The target is a KANL3/Tex30 alpha/beta hydrolase-like domain-containing protein from Glycine subgenus Soja. Its site is a helical surface with acidic and hydrophobic side chains, bordered by loops and strands that include the start of the chain.

Target sequence: MVACMKDINVSAVVCLGYPLKGINGAVRDETLLQLTVPTKFVQGSKDALCPLEKLEATRKKMKVPNELHVIDGGDHSFKIGKKHLQANNSTQDEAEDVAVQAIAAFFFRSLEG

The binder is a nanobody (VHH) that starts as: QVQLQESGGGLVQAGGSLRLSCAASGTSFKIFMSGWYRQAPGKEREFVAAILPDGRTKYADSVKGRFTISRDNAKNTVYLQMNSLKPEDTAVYYCAVLARLGRLPGLPFYWGQGTQVTVSS

Predicted starting complex, target first:
Amino acid sequence: MVACMKDINVSAVVCLGYPLKGINGAVRDETLLQLTVPTKFVQGSKDALCPLEKLEATRKKMKVPNELHVIDGGDHSFKIGKKHLQANNSTQDEAEDVAVQAIAAFFFRSLEG
Amino acid sequence: QVQLQESGGGLVQAGGSLRLSCAASGTSFKIFMSGWYRQAPGKEREFVAAILPDGRTKYADSVKGRFTISRDNAKNTVYLQMNSLKPEDTAVYYCAVLARLGRLPGLPFYWGQGTQVTVSS
């Protein structure tokens, strides 16, 4: 999902679970490379549609400032396995709250004023 | 369910002061970024002030030096102290929070019902 807040003097984009791999497994980065505003990614580390190595390669080609928040153990829906949560003494809610805080910090830096 | 209830609006003469309050339920201003927006008749809603969980604040240029955002975590309440009010500050003021209620990527920006501020010249 790509979010742009036009109600609040913010020229920035947030990509939540960007599906970088398309049909046939080809990298789908054309739209990202055309972005003209600061961009933040939120991705699960186990998201099969967006291998982090491929996302890092795309981020290096992007001509806009960009940043990444990784949800450790998260799949394409950001769901984290129960064993992974137990091993890290964490919950799904806590992991997602941290991601929301990272998104908020990004928007805060992007607010005009 | 997130609920934001603004209060403290009213009619005030130019140069006067008002303090707005926003009490929240179903979310936490300690955890999530919150702020104030305003909308004058016939205009788009505009940013006024924001506060992060760590206490950092940011203001629209039009209100810097006159308005102060603050937070009381124990009361789960965000405030907007408005000093040196001008007729152009006349608007409905909305409390907002960038919060998580359900699963990501459902990340809505939640709004209160608004409180009217009218500044007479």

All structures and binding outcomes here are computed predictions, not assay results. Numbering runs sequentially along each chain, without an antibody scheme. Residues belong to the binder unless marked as the target's. Each mutant is made from, and compared with, the current lead, initially the starting design.

Q: With I31Y and L98D, does the binder become less sticky toward the target?

A: Yes, it is predicted to be far less sticky, and the starting design stays. In the lead, CDR1 residue I31 makes a backbone hydrogen bond to target Q101, and CDR3 residue L98 rests against target A104 and F107. The mutant cannot be placed reliably, so its contacts are unknown. Burying a charged aspartate on that nonpolar patch is plausibly costly, though I31Y may contribute.

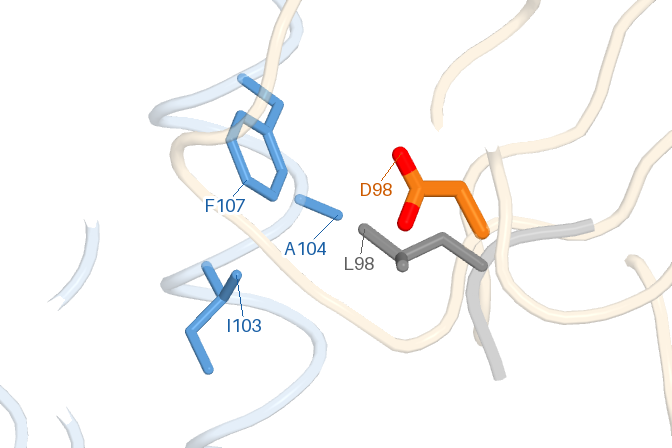
L98D near target I103, A104 and F107, with the mutant overlaid on the earlier pose, the old side chain gray, the new one orange and target residues blue. Each close-up shows one of several predicted models, with close polar atoms joined by dashes; a bond that most other predictions lack is treated as absent in the text.

Q: Will S28G and F32Y let the binder engage the target more strongly?

A: Yes, more strongly in the prediction, and both mutations carry forward. Position 28 makes no lasting contact either way. Also in CDR1, F32 lies against target D97 and V100. Tyrosine keeps those contacts, reaches target Q101 and hydrogen-bonds to target D97. Adding a hydroxyl while preserving the ring probably explains the gain, although neither mutation is tested alone.

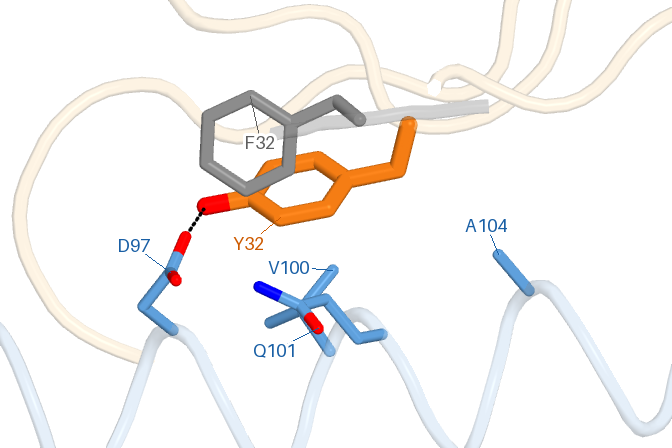
F32Y beside target D97, V100, Q101 and A104.

Q: Following R100M and P105H, how does binding compare with the current lead?

A: Predicted binding is comparable, so the lead stands. In CDR3, R100 forms salt bridges with target D93 and E96, whereas methionine lies against target E96 and V100. Histidine gives up the contacts of P105 with target M1 and L16. New nonpolar contacts, including L98 with target I103, may offset the losses.

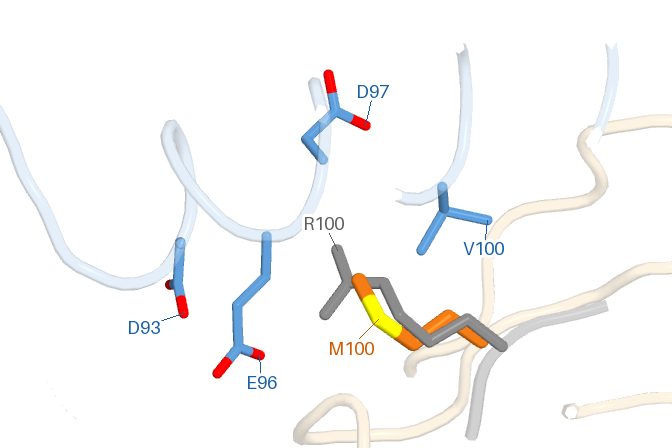
R100M among target D93, E96, D97 and V100.

Q: Do M33L and P108N make the binder less sticky?

A: No, it is predicted to be stickier, and this mutant becomes the lead. Methionine and leucine at CDR1 position 33 both meet target F108. In CDR3, P108 has no stable partner and asparagine only grazes target M5. Nearby, P105 shifts from target L16 to target F78, and L107 gains target M5. The loop may settle differently, but the contacts offer no clear explanation.

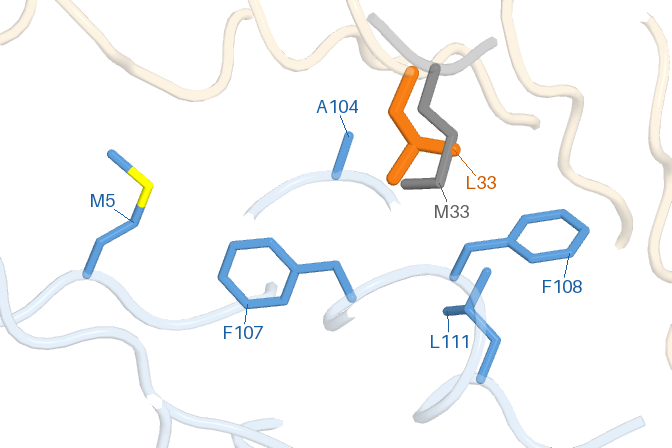
M33L near target A104, F107, F108 and L111.

Q: Will Y32N and L104P strengthen the binder's hold?

A: No, the modelled hold is weaker, and neither is kept. Asparagine at 32 retains only target V100, losing the hydrogen bond to target D97. Proline at CDR3 position 104 still touches target F78 and E96, but the backbone hydrogen bond to the latter disappears, consistent with proline having no amide hydrogen. Either loss could matter.

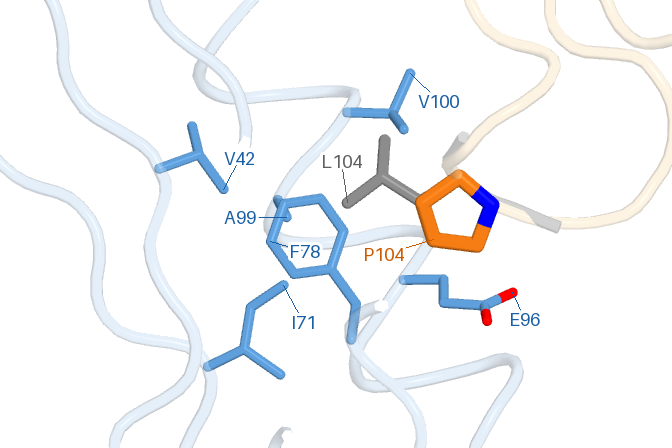
L104P with target F78, E96, A99 and V100.

Q: After L52I and P105G, how does the binder measure up to the current lead?

A: It is expected to bind comparably, and the lead is unchanged. In CDR2, L52 touches target A104 and F108, while isoleucine reaches only the latter. Glycine at 105 drops proline's contact with target F78. Both lost contacts appear dispensable here.

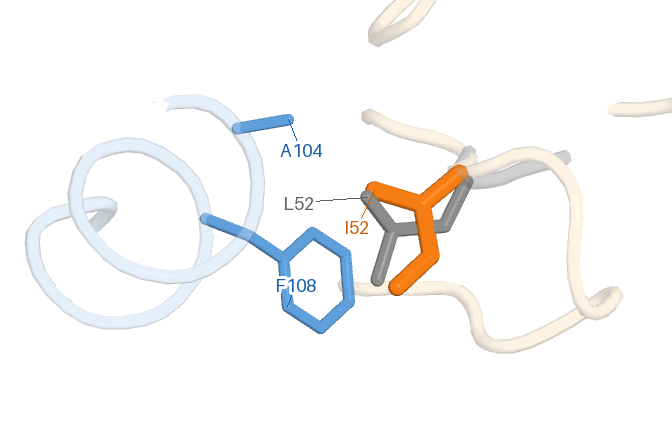
L52I next to target A104 and F108.

Q: With L104I and F109H, does the binder lose stickiness?

A: No, it is predicted to be about equally sticky, so the lead remains. Isoleucine preserves leucine's contacts with target F78 and E96, including the backbone hydrogen bond, and adds target L16 and V100. In CDR3, histidine keeps the contacts of F109 with target M5 and F107 but loses target K6 and D7. Both mutations may be mild, or a gain may cancel a loss.

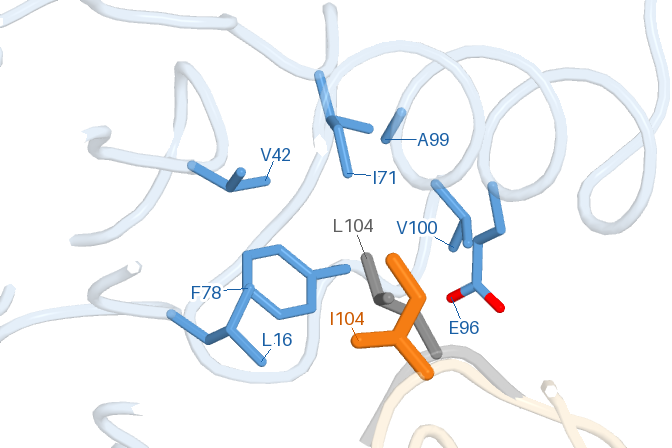
L104I among target L16, F78, E96 and V100.

Q: Will Y59F and L107E let the binder engage more strongly?

A: No, about as strongly by computation, and neither is adopted. CDR2 position 59 only brushes the end of the target chain with either ring. In CDR3, L107 contacts target M5, V100 and I103, and glutamate keeps only the first. Meanwhile L98 picks up target I103 and R100 picks up target V100, so neighbors may cover the vacated nonpolar surface.

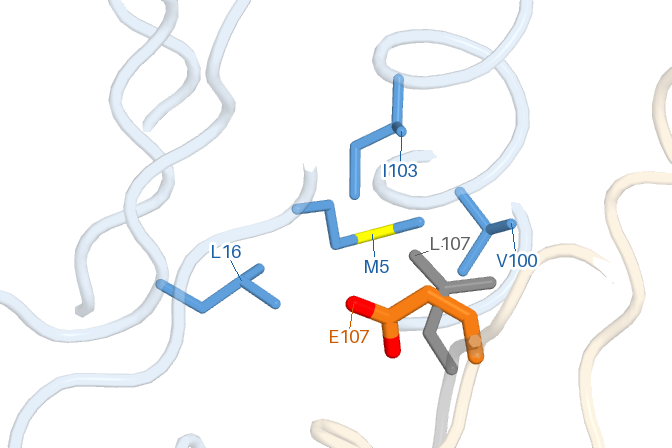
L107E near target M5, L16, V100 and I103.

Q: Following K58Y and G106N, how does the binder compare with the current lead?

A: It is predicted to bind better and takes over as lead. In CDR2, K58 hydrogen-bonds to the backbone of target F108, R109 and L111. Tyrosine trades those bonds for packing against target F108, L111 and E112, a largely hydrophobic patch that plausibly suits a ring. In the framework, Y37 moves from target I8 to hydrogen-bond with the backbone of target M5, while E44 meets target I8. Position 106 has no persistent contact before or after, but could affect CDR3 shape, so the credit stays with the pair.

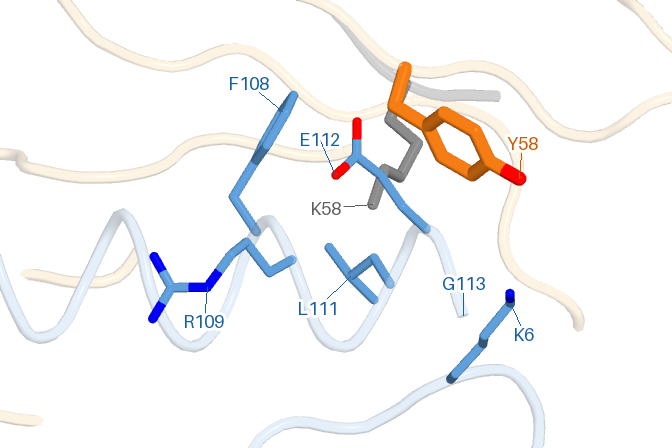
K58Y beside target F108, R109, L111 and E112.

Q: Do L98V and F109T leave the binder less sticky?

A: Yes, less sticky in the prediction, and both are dropped. L98 sits against target A104 and F107, while the shorter valine scarcely reaches the latter. F109 spans target V2, A3, C4 and F107, but threonine meets only target I8. The smaller side chains probably leave this surface underfilled. The Y37 hydrogen bond and the E44 contact also vanish.

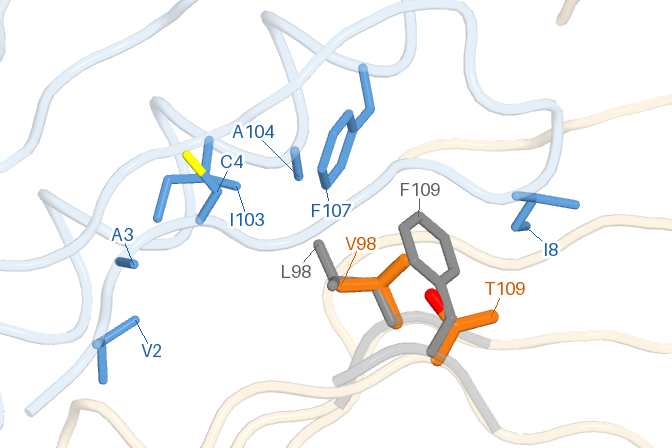
F109T and L98V with target V2, A3, C4, I8, A104 and F107.

Q: Will L33Y and L52R tighten the binder's grip?

A: No, the computed grip is weaker, and the lead stays. L33 only skims the target helix, whereas tyrosine contacts target I8, F108 and L111. Arginine at 52 keeps target F108 but loses target A104, and brings a charge to a nonpolar patch. Y37 and E44 lose their respective contacts with target M5 and I8, suggesting that added bulk or charge shifts the binder.

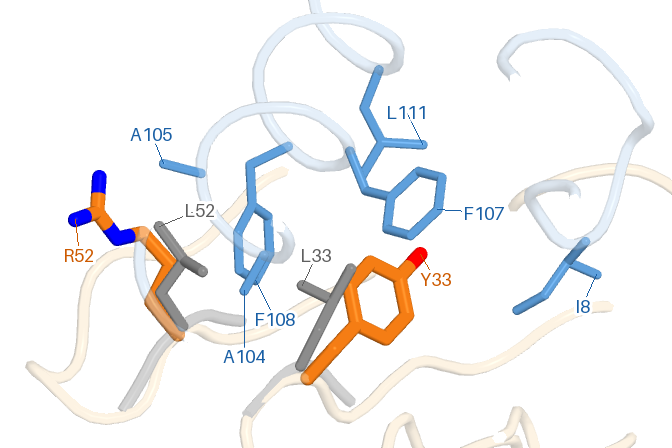
L52R and L33Y near target I8, A104, F108 and L111.

Q: After Y58N and R103S, how does binding compare with the current lead?

A: Predicted binding is worse, so neither carries forward. Asparagine at 58 hydrogen-bonds to the backbone of target F108 but loses target L111. In CDR3, R103 forms a salt bridge with target E96, hydrogen-bonds to the backbone of target S77 and lies along target Q92. The short, neutral serine merely grazes target K79 and E96. Both mutations remove plausible support, and Y37 and E44 again lose their lead contacts.

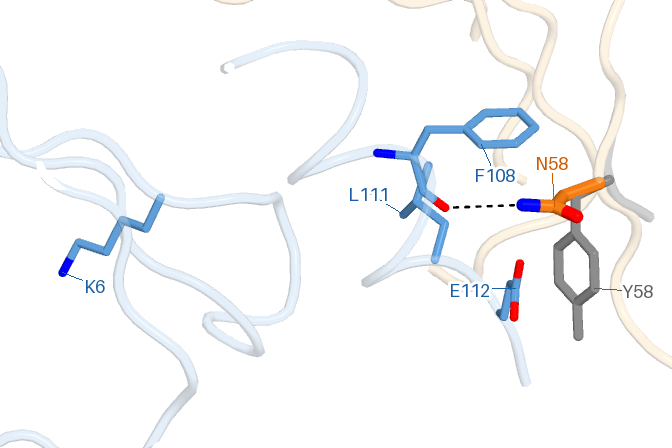
Y58N beside target K6, F108, L111 and E112.

Q: With Y58N and L104N, does the binder become less sticky?

A: Yes, it is predicted to be far less sticky, and the lead holds. N58 again bonds to the backbone of target F108, now missing target L111 and E112. L104 nestles against target F78, E96 and V100 and makes its backbone hydrogen bond, while the polar asparagine keeps no stable contact. The same framework contacts go too. Since the previous mutant shares Y58N, the steeper drop suggests that L104N costs more than R103S.

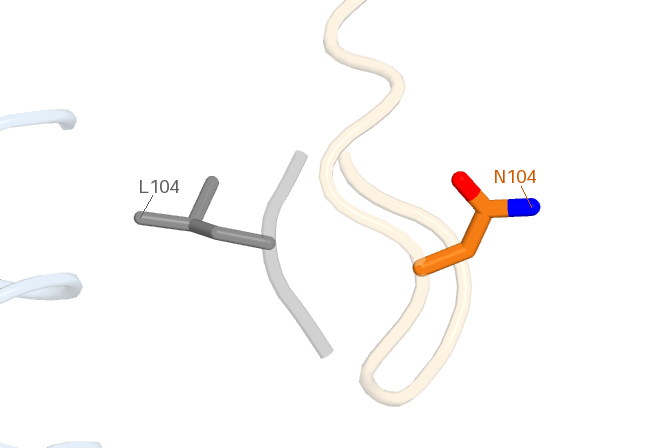
L104N with the old binder overlaid on the new pose, where no target residue is near enough to draw.

Q: Will P105L and F109H let the binder engage more strongly?

A: No, less strongly in the model, and both are discarded. Leucine at 105 exchanges proline's contact with target L16 for target S77 and F78. Histidine at 109 keeps target F107 but trades target V2, A3 and C4 for target M5, which Y37 loses. F109H appeared earlier in a neutral pair, so the cost may come from P105L or from the different contacts F109 makes in this lead.

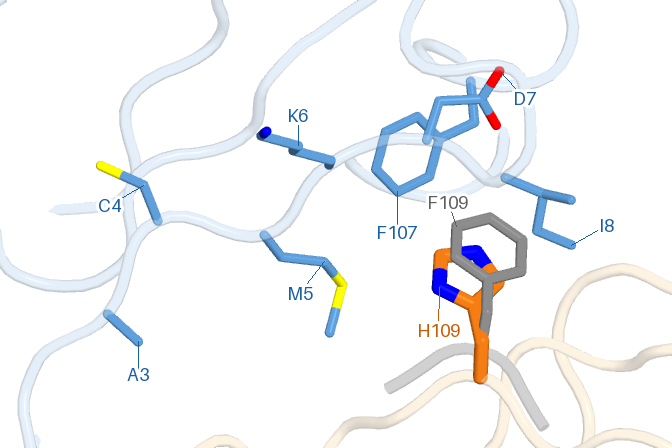
F109H near target A3, C4, M5 and F107.

Q: Following P105A and L107F, how does the binder fare against the current lead?

A: It is predicted to bind far worse, and the lead is retained. Alanine at 105 loses target L16. L107 touches target L16, V100 and I103, and phenylalanine loses the valine. Y37 and E44 also let go of target M5 and I8. A bulky ring may fit poorly, but earlier leads tolerate mutations at both positions, and the contacts do not fully explain so large a drop.

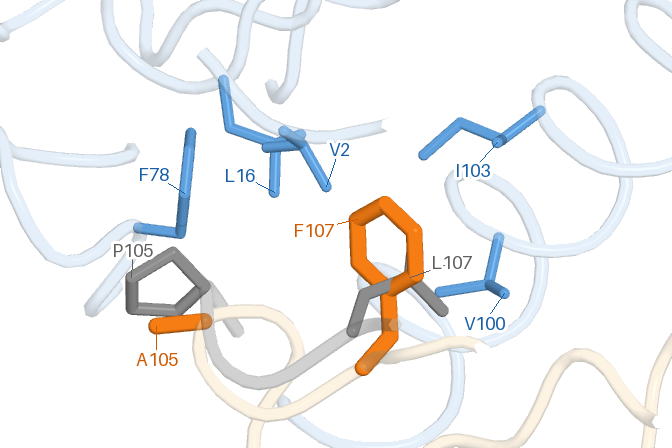
L107F and P105A among target L16, F78, V100 and I103.

Q: Do L33F and A50I make the binder less sticky?

A: Yes, it is expected to be less sticky, and neither is kept. Phenylalanine at 33 turns glancing contacts into packing against target I8, A104 and F107. In CDR2, isoleucine adds target L111 to the contact A50 makes with target F108. Yet Y37 and E44 again lose target M5 and I8. Larger side chains here may gain local contact at the expense of the overall fit.

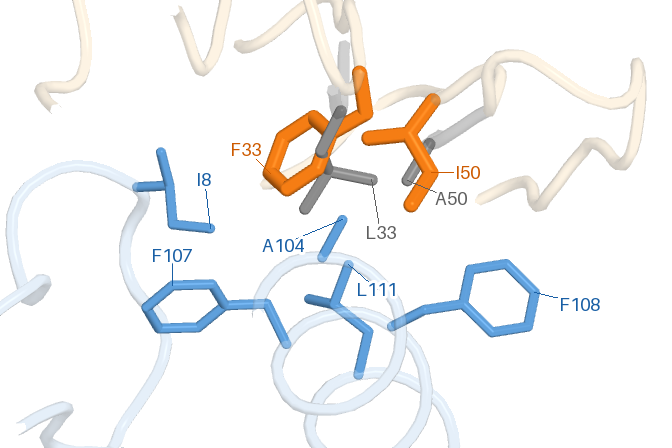
L33F and A50I with target I8, A104, F107, F108 and L111.

The best design overall carries S28G, F32Y, M33L, K58Y, G106N and P108N. It has a confidently modelled interface and is predicted to bind far better than the start.

Final sequence: QVQLQESGGGLVQAGGSLRLSCAASGTGFKIYLSGWYRQAPGKEREFVAAILPDGRTYYADSVKGRFTISRDNAKNTVYLQMNSLKPEDTAVYYCAVLARLGRLPNLNFYWGQGTQVTVSS

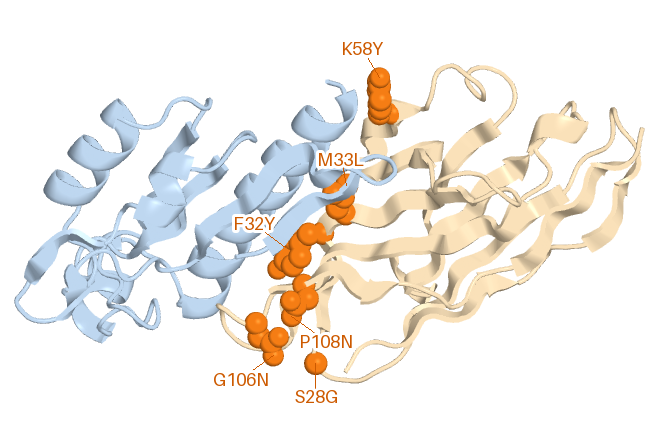
The whole final complex, with the target pale blue, the binder pale orange and side chains that differ from the start as orange spheres.

The predictions favor a binder that covers this target's hydrophobic surface and supplies partners for its acidic residues. At the acidic end of the helix, Y32 hydrogen-bonds to target D97, while K30, R100 and R103 form salt bridges across target D93, E96 and D97, though R100 appears replaceable. Position 104 favors leucine or isoleucine, with a backbone able to bond to target E96. Farther along, L98 and F109 cover target F107, and a small A50, an aliphatic residue at 52 and an aromatic Y58 surround target F108. Framework Y37 and E44 hold target M5 and I8, and every weaker mutant of the best design loses the Y37 hydrogen bond and the E44 contact.

The predictions disfavor a charged or shorter residue at 98, asparagine or proline at 104, extra bulk around 33 and 50, and small polar replacements at 32, 58, 103 and 109. They also disfavor P105A combined with L107F. Because every mutant carries a pair of mutations, these preferences for single positions remain inferences.